The target is an anticodon binding domain-containing protein from Fibrobacteraceae.

Target sequence: MGDFPLWLAPVQARVLPISEKFVDYAHKVERELVNAGVRVEVDESNEKLGYKIRQCELQRVPYKIIVGEKEQAEGVIAVNKRKEGDKGQMTVADFLKMTEEDRKVIR

Starting minibinder sequence: NNGTPEGRRERERERERYIRASDFIRIVAYNYPDYESPRAALEDLEELLADYEDVLERYPELARMYERLKEFLRRLQ

This is the structural model for those sequences.
């Protein structure tokens, strides 16, 4: 089985707080994404970032959204796309615009 | 190298592994201050790259980045 296209993926993005300190911000990001219709989860586990990244890779999650001190302070997210890597820091609005076409059910 | 379907898929898989290894190094380098300690960041880095020894051997500049980051994190301990 290959990767799901974004519009079909059961979980389109997973928000990865680097430590428990950033979990509240991760949920703020989650709420914004859910309100825009994105299927998203927050990895609240008390695991290291690398463990969370590996779980996303194993489960073929299309987007990883990493949040730490810089992201929380600036109100942004660090976006990583499966198989393509770093897409940079951006706002949730930027992320929604970047992924708009791939999220459409009818293409 | 001759553009066969098998050759293209092989090159794409190799490219994906290079990107992942490079990405793991950059993610830890960018985010190390948000770990509980420099040791936690170092352990995470080593665990992420454990399956990429072949990539590191093939791409010396990537291996150099990896070793420099490990040295940097060790010094912070």
């Amino acid at each position: 089985m290959g990767d799901f296209p974004l519009w079909l993926a059961p979980v389109q993005a997973r928000v990865l707080p680097i430590s428990e300190k950033f979990v509240d911000y991760a949920h703020k990001v989650e709420r914004e994404l859910v309100n825009a219709g994105v299927r998203v989860e927050v990895d609240e586990s008390n695991e290291k970032l690398g463990y969370k990244i590996r779980q996303c890779e194993l489960q073929r999650v299309p987007y990883k959204i990493i949040v730490g001190e810089k992201e929380q302070a600036e109100g942004v997210i660090a976006v990583n796309k499966r198989k393509e890597g770093d897409k940079g820091q951006m706002t949730v609005a930027d992320f929604l615009k970047m992924t708009e076409e791939d999220r459409k059910v009818i293409r | 190298n001759n553009g066969t379907p098998e050759g293209r898929r092989e090159r794409e898989r190799e490219r994906e592994r290079y990107i992942r290894a490079s990405d793991f190094i950059r993610i830890v380098a960018y985010n190390y201050p948000d770990y509980e300690s420099p040791r936690a960041a170092l352990e995470d880095l080593e665990e992420l790259l454990a399956d990429y020894e072949d990539v590191l051997e093939r791409y010396p500049e990537l291996a150099r980045m990896y070793e420099r980051l490990k040295e940097f994190l060790r010094r912070l301990q």

All structures and binding effects described here are computed predictions, not measurements.

Problem: The binder's Asp34, in its first helix, rests against target Ile18, Phe22, Gly68 and Glu69, hydrogen-bonds to the Glu69 backbone and lies near the like-charged Glu71. What does Asp34Glu do?

Solution: Predicted affinity falls sharply, and the variant cannot be placed reliably on the target. Since the charge is unchanged, the extra methylene probably pushes the carboxylate out of hydrogen-bonding position.

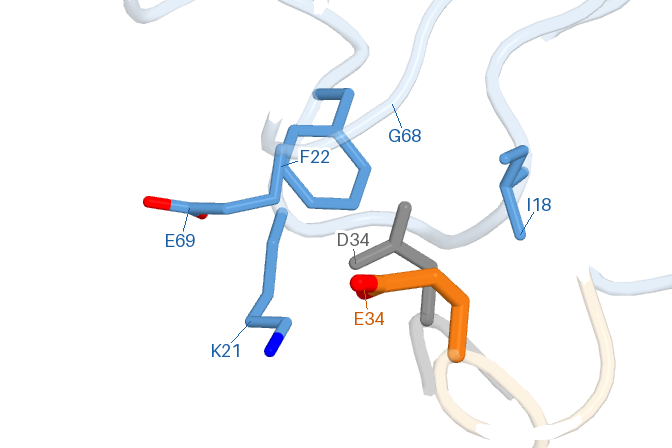
Asp34Glu, with the old side chain gray, the new one orange, and target Ile18, Phe22, Gly68 and Glu69 blue. Dashes in these pictures mark polar contacts in a single prediction; a bond that most other predictions lack is treated as absent in the text.

Problem: In the binder's second helix, Ala40 grazes target Lys48, while Asp44 leans on that lysine and hydrogen-bonds to the target's Gly50 backbone. How does Ala40Tyr/Asp44Asn fare?

Solution: It is predicted to bind far worse, with no dependable bound structure. Crowding by tyrosine or loss of the aspartate's charge could be responsible; the two effects cannot be separated.

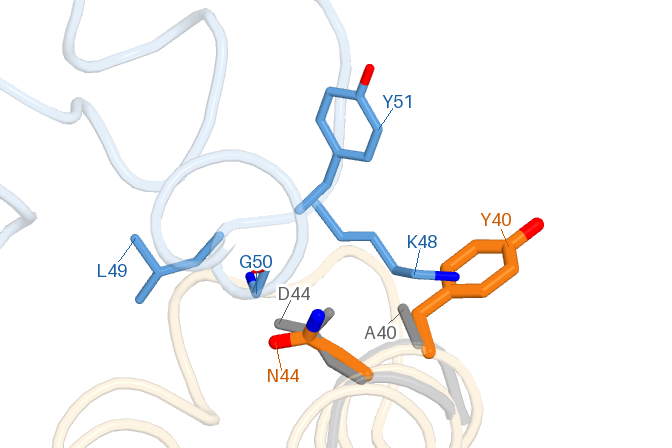
Ala40Tyr/Asp44Asn overlaid on the earlier pose, beside target Lys48, Leu49, Gly50 and Tyr51.

Problem: Binder Tyr30 lies against target Lys70, shares a backbone hydrogen bond with it, and also hydrogen-bonds to target Gln89. What follows from Tyr30Met?

Solution: The mutation is predicted to weaken binding greatly, leaving the new contacts uncertain. Methionine lacks tyrosine's polar tip and may be a poor match for these polar neighbors.

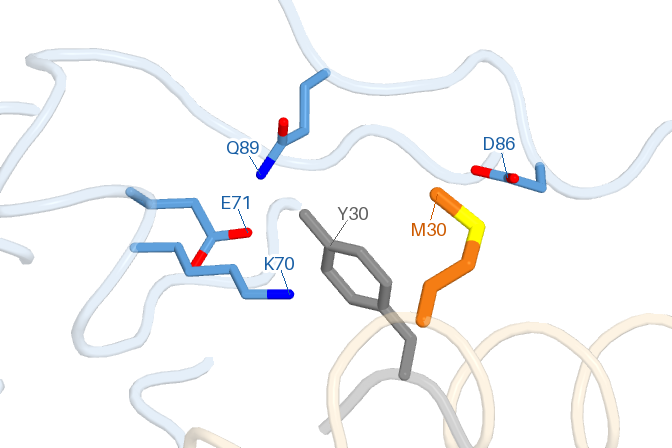
Tyr30Met near target Lys70, Glu71, Asp86 and Gln89.

Problem: Asp34Asn removes a binder charge near target Glu71, at the residue that bonds to the target's Glu69 backbone. Which way does the prediction move?

Solution: The variant comes out far behind, without a convincing docked arrangement. Asparagine is almost the same size, which suggests that the carboxylate's hydrogen bond matters more than any repulsion from Glu71.

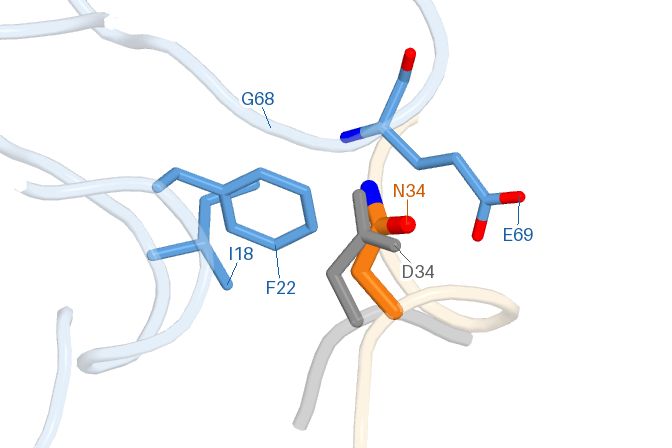
Asp34Asn among target Ile18, Phe22, Gly68 and Glu69.

Problem: Asp23, in the binder's first helix, touches target Gly85 and hydrogen-bonds to target Asn80 and the Asp86 backbone. What is the effect of Asp23Thr?

Solution: It is computed to be unfavorable, and no reliable placement emerges. Threonine branches close to the backbone, which may suit this helical site poorly.

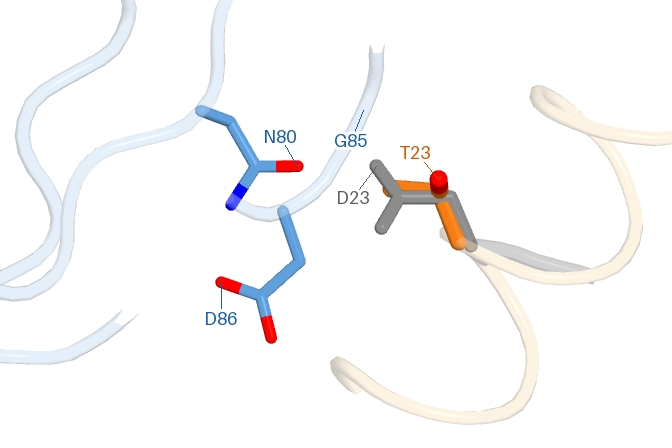
Asp23Thr beside target Asn80, Gly85 and Asp86.

Problem: Binder Glu16, in the first helix, contacts target Lys83, and binder Asp44 meets target Lys48 and the Gly50 backbone. How does Glu16Met/Asp44Glu compare with the best design so far?

Solution: Predicted binding is much weaker, and the binder's position is unresolved. A longer acid at position 44 may overshoot the backbone, although Met16 could also contribute.

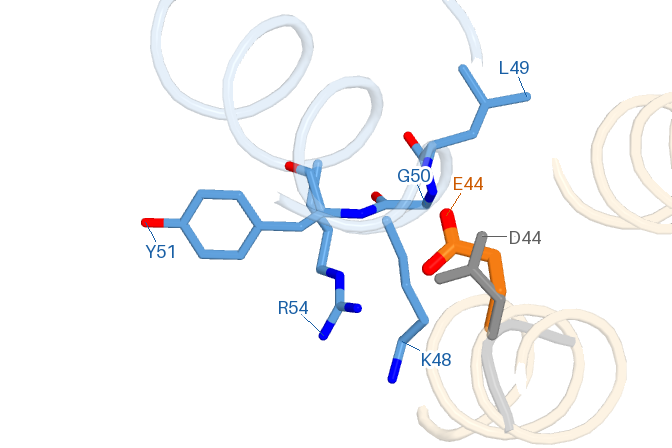
Asp44Glu overlaid on the earlier pose, near target Lys48, Gly50 and Arg54.

Problem: Binder Asp34 has two hydrophobic target neighbors, Ile18 and Phe22. What happens with Asp34Ile?

Solution: Predicted affinity falls, and the modelled complex is too uncertain to give contacts. Isoleucine's side chain cannot hydrogen-bond to the target's Glu69 backbone, and its hydrophobicity apparently does not compensate.

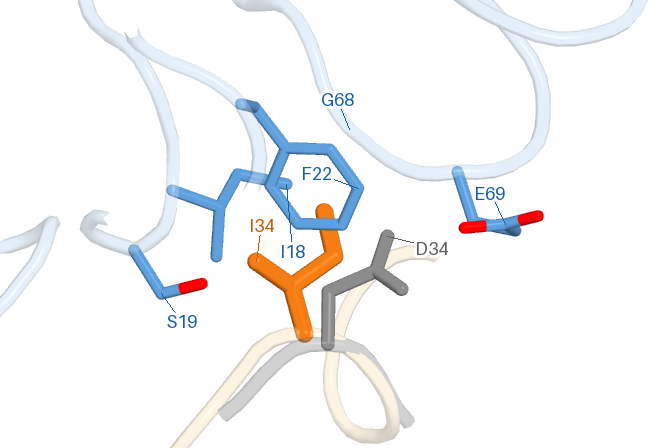
Asp34Ile superimposed on the earlier pose, with target Ile18, Phe22 and Glu69.

Problem: Asp23Tyr/Asp34Met replaces two binder acids, the first bonded to target Asn80 and Asp86, the second to target Glu69. What is the result?

Solution: The pair is computed to be strongly unfavorable, with no clear binding mode. Larger, uncharged side chains plausibly disturb both polar sites, but their separate effects are unknown.

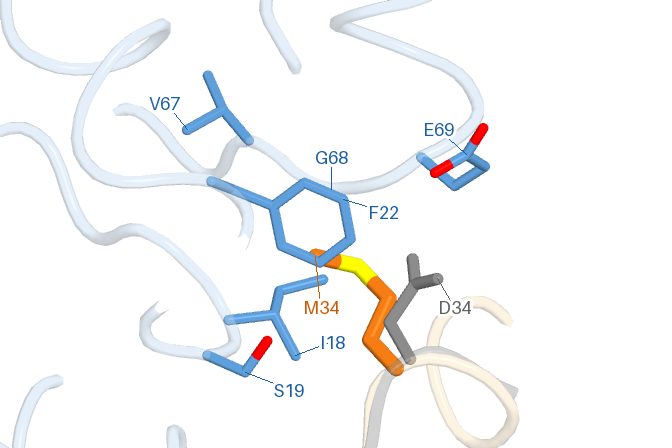
Asp34Met overlaid on the earlier pose, among target Ile18, Phe22, Gly68 and Glu69.

Problem: Ile19, in the binder's first helix, sits against target Glu84. What does Ile19Leu change?

Solution: Predicted binding stays about the same, so the starting sequence remains the best design so far. Leu19 only brushes target Lys83, and binder Asp23 loses its contacts with target Gly85 and Asp86, suggesting that these contribute little.

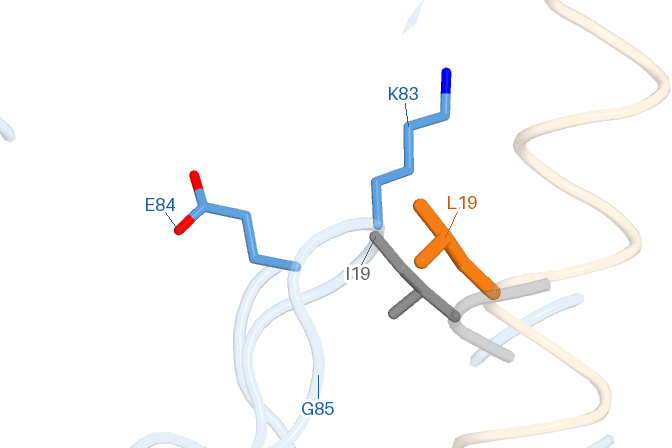
Ile19Leu next to target Lys83, Glu84 and Gly85.

Problem: Binder Arg13, in the first helix, has no lasting target contact, whereas Asp34 fits against target Ile18, Phe22, Gly68 and Glu69. How does Arg13Glu/Asp34Tyr perform?

Solution: It comes out far behind in the prediction and lacks a trustworthy pose. Given the single mutations at position 34, losing the aspartate is the likelier cause, though Glu13 cannot be excluded.

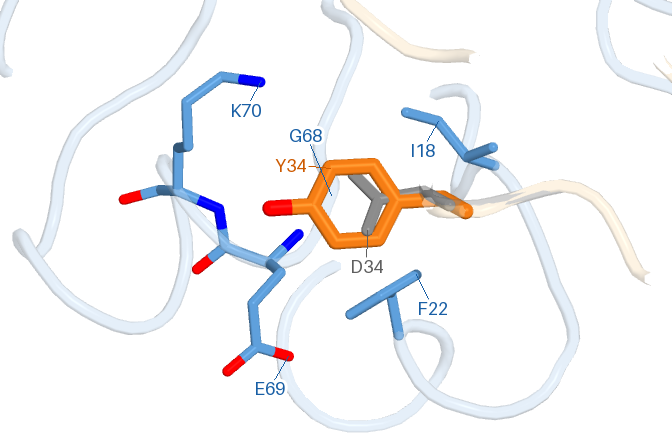
Asp34Tyr superimposed on the earlier pose, near target Ile18, Phe22, Glu69 and Lys70.

Problem: Ile27, in the binder's first helix, nestles against target Ile53 and Ile66. What does Ile27Phe do at this hydrophobic patch?

Solution: It is predicted to weaken binding severely, and the ring's contacts cannot be assigned. Both residues are nonpolar, so size or shape is the probable difficulty.

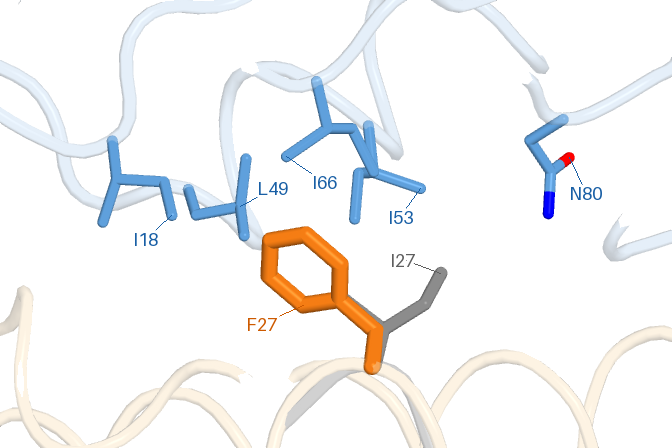
Ile27Phe overlaid on the earlier pose, with target Ile18, Leu49, Ile53 and Ile66.

Problem: In the binder's first helix, Arg20 just reaches target Glu57, and Asp23 engages target Asn80, Gly85 and Asp86. What comes of Arg20Asn/Asp23Ser?

Solution: Predicted affinity rises substantially, and both mutations are carried forward. Asn20 and Ser23 touch the same target residues only lightly, so the contacts do not explain the gain. A small, neutral, unbranched residue may sit more easily beside the target's acidic Glu84 and Asp86, but neither mutation is tested alone.

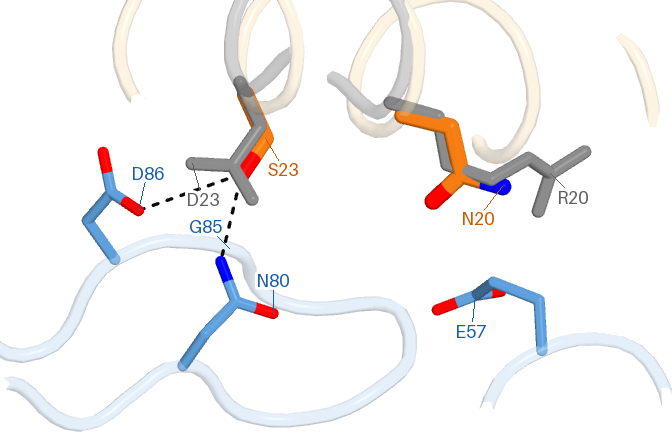
Arg20Asn/Asp23Ser with target Glu57, Asn80, Gly85 and Asp86.

Problem: Arg26, also in the binder's first helix, makes no persistent contact with the target. What is expected of Arg26Lys?

Solution: This variant is predicted to bind better and becomes the best design so far. Lys26 keeps the positive charge and likewise has no steady partner, so the contacts offer no explanation.

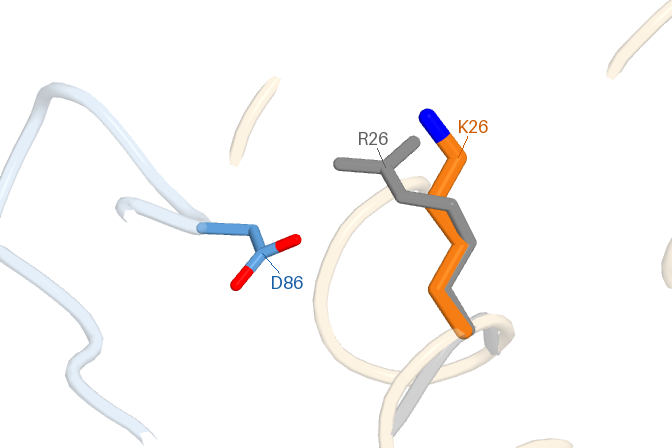
Arg26Lys shown with target Asp86.

Problem: Binder Asp44 still lies against target Lys48 and bonds to the Gly50 backbone. How does Asp44Tyr fare?

Solution: Predicted affinity drops steeply, and no reliable complex is obtained. This mutation isolates position 44, supporting the idea that a short acid suits the spot between the target's lysine and backbone.

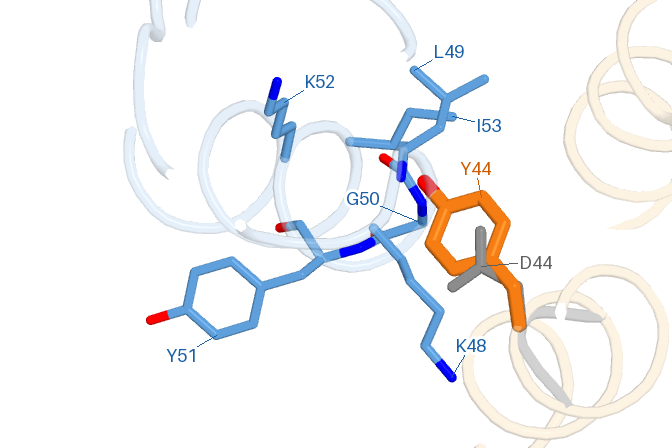
Asp44Tyr overlaid on the earlier pose, beside target Lys48, Gly50 and Ile53.

Problem: Binder Ile19 now contacts target Lys83 and Glu84, while Glu43, in the binder's second helix, forms a salt bridge with target Lys48. What does Ile19Tyr/Glu43Ile do?

Solution: It is predicted to bind much worse. Tyr19 and Ile43 merely skim their respective lysines. Binder Ser23 gains a hydrogen bond to target Asn80, while binder Asn20 loses one that it makes to target Glu57 in the best design so far. The missing salt bridge and looser packing may both matter.

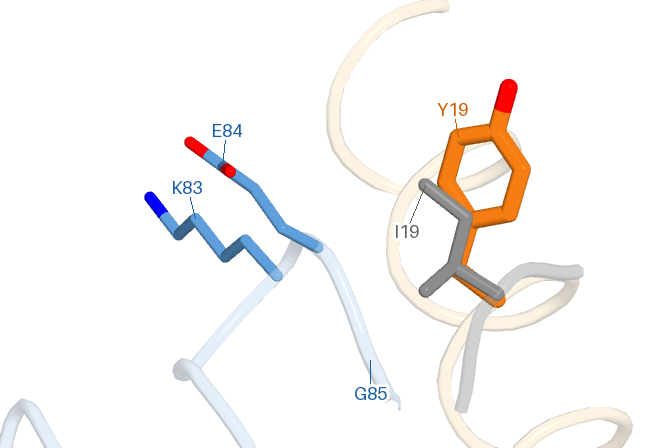
Ile19Tyr beside target Lys83, Glu84 and Gly85.

Problem: Binder Asp34 and Asp44 hydrogen-bond to the target backbone at Glu69 and Gly50, respectively. What is the effect of Asp34Thr/Asp44Ile?

Solution: The combination is computed to be highly unfavorable, and its bound geometry is uncertain. Removing both carboxylates probably costs each helix an anchor.

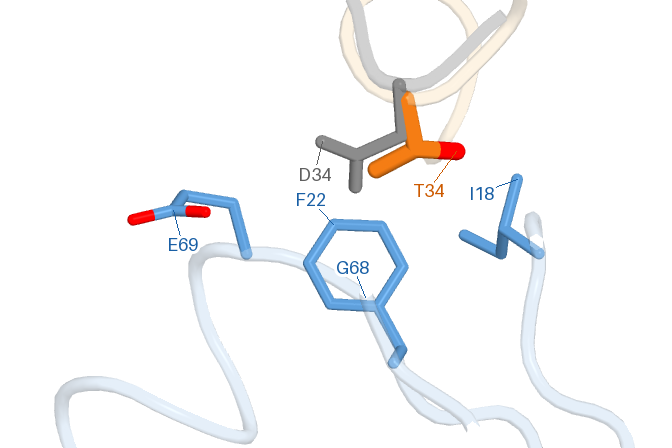
Asp34Thr superimposed on the earlier pose, among target Ile18, Phe22, Gly68 and Glu69.

Problem: In the best design so far, binder Asp34 bonds to the backbone of target Glu69 while lying near that residue's negative charge. What happens when Asp34Arg reverses the binder's charge there?

Solution: The variant falls far behind in the prediction, with no well-defined placement. Any attraction to nearby glutamates seems unable to replace the fit of a compact hydrogen-bond acceptor.

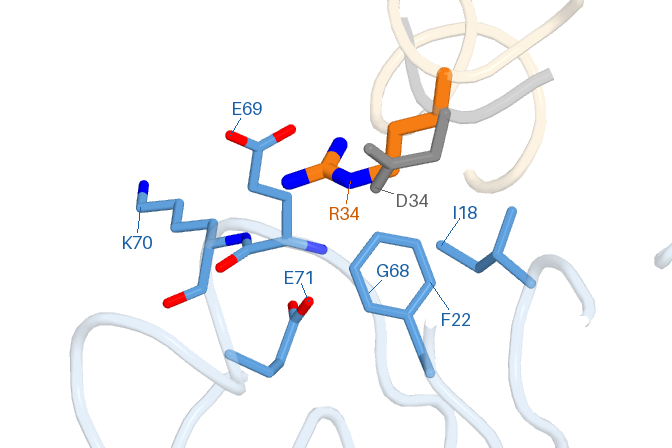
Asp34Arg near target Ile18, Phe22, Glu69 and Glu71.

Problem: Leu48, in the binder's second helix, rests on target Gly50 and Ile53. How does Leu48Tyr compare?

Solution: It is predicted to strengthen binding greatly and is carried forward. Tyr48 lies along target Gly50, Arg54 and Glu57, making a backbone hydrogen bond with Arg54 and a hydrogen bond to Glu57. Binder Phe24 gains contact with target Gly50, and binder Asn20 trades its hydrogen bond to Glu57 for packing. Farther away, binder Glu16 moves its salt bridge from target Lys83 to Arg82, and binder Ile19 leaves target Glu84. The gain probably comes from a ring that covers more of the target helix while offering a hydroxyl to its glutamate.

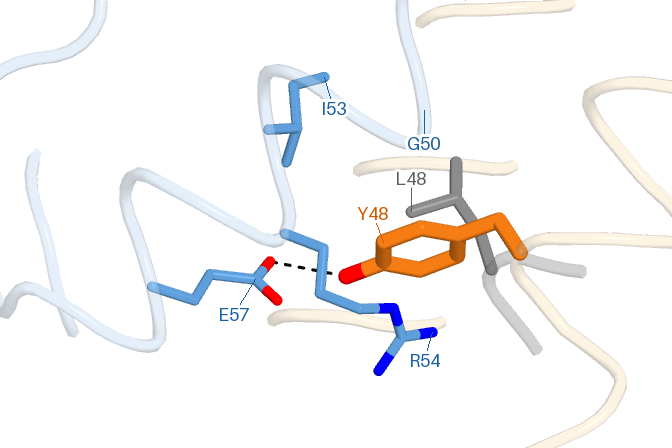
Leu48Tyr with target Gly50, Ile53, Arg54 and Glu57.

Problem: Binder Tyr30 retains its packing and backbone hydrogen bond with target Lys70, plus its bond to target Gln89. What does Tyr30Arg do?

Solution: Predicted affinity is essentially unchanged, and tyrosine stays. Arg30 keeps only the backbone bond with Lys70, so the other contacts appear dispensable here. A long polar residue may serve where methionine does not, although the two are tried in different backgrounds.

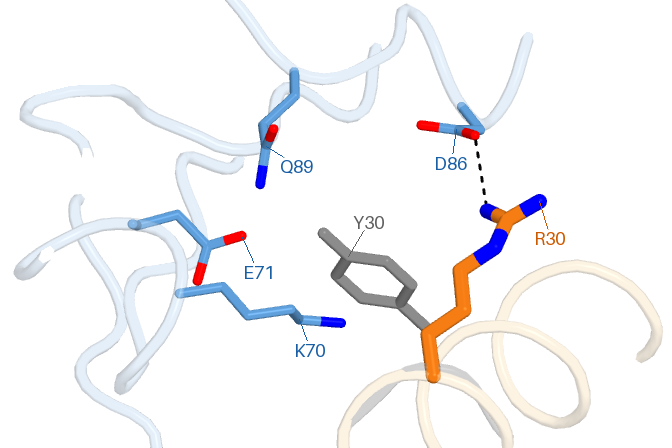
Tyr30Arg near target Lys70, Glu71, Asp86 and Gln89.

The best design overall carries Arg20Asn/Asp23Ser/Arg26Lys/Leu48Tyr. It has a confidently modelled interface and is predicted to bind far better than the starting design.

Final sequence: NNGTPEGRRERERERERYINASSFIKIVAYNYPDYESPRAALEDLEEYLADYEDVLERYPELARMYERLKEFLRRLQ

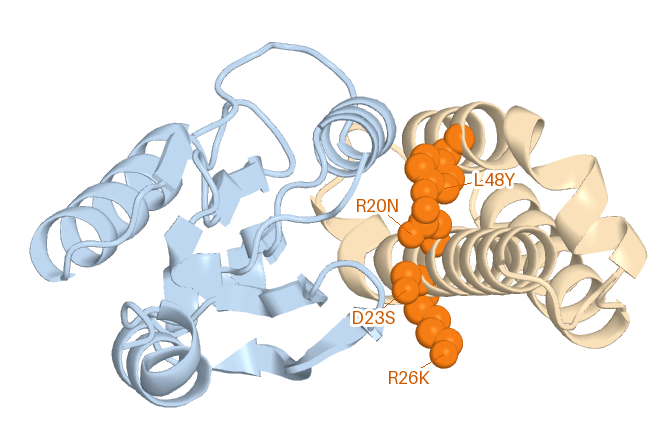
The whole final complex, with the target pale blue, the binder pale orange and the side chains that differ from the start as orange spheres.

Against this target, the predictions favor a binder with two short acids that reach the target backbone: Asp34 at Glu69, and Asp44 at Gly50. Every variant that replaces either comes out behind, even with glutamate or asparagine, though only tyrosine is tested alone at position 44. Between these anchors, binder Phe24 and Ile27 cover the hydrophobic surface around target Ile53 and Ile66, with isoleucine preferred to phenylalanine at position 27.

On the binder's second helix, the predictions favor tyrosine at position 48, where it combines packing with hydrogen bonding along target Gly50, Arg54 and Glu57. Acids complete that face in the model, with binder Glu43 and Glu47 pairing with target Lys48, and binder Asp51 with target Arg54. On the first helix, the favored choices are Asn20 together with Ser23, lysine at 26, and tyrosine or arginine at 30, while position 19 tolerates isoleucine or leucine.

The predictions argue against threonine at binder position 23, methionine at 30, and the Ile19Tyr/Glu43Ile pair. Most consistently, they argue against replacing Asp34 to suit its hydrophobic or acidic neighbors, because its size and backbone hydrogen bond appear to matter more.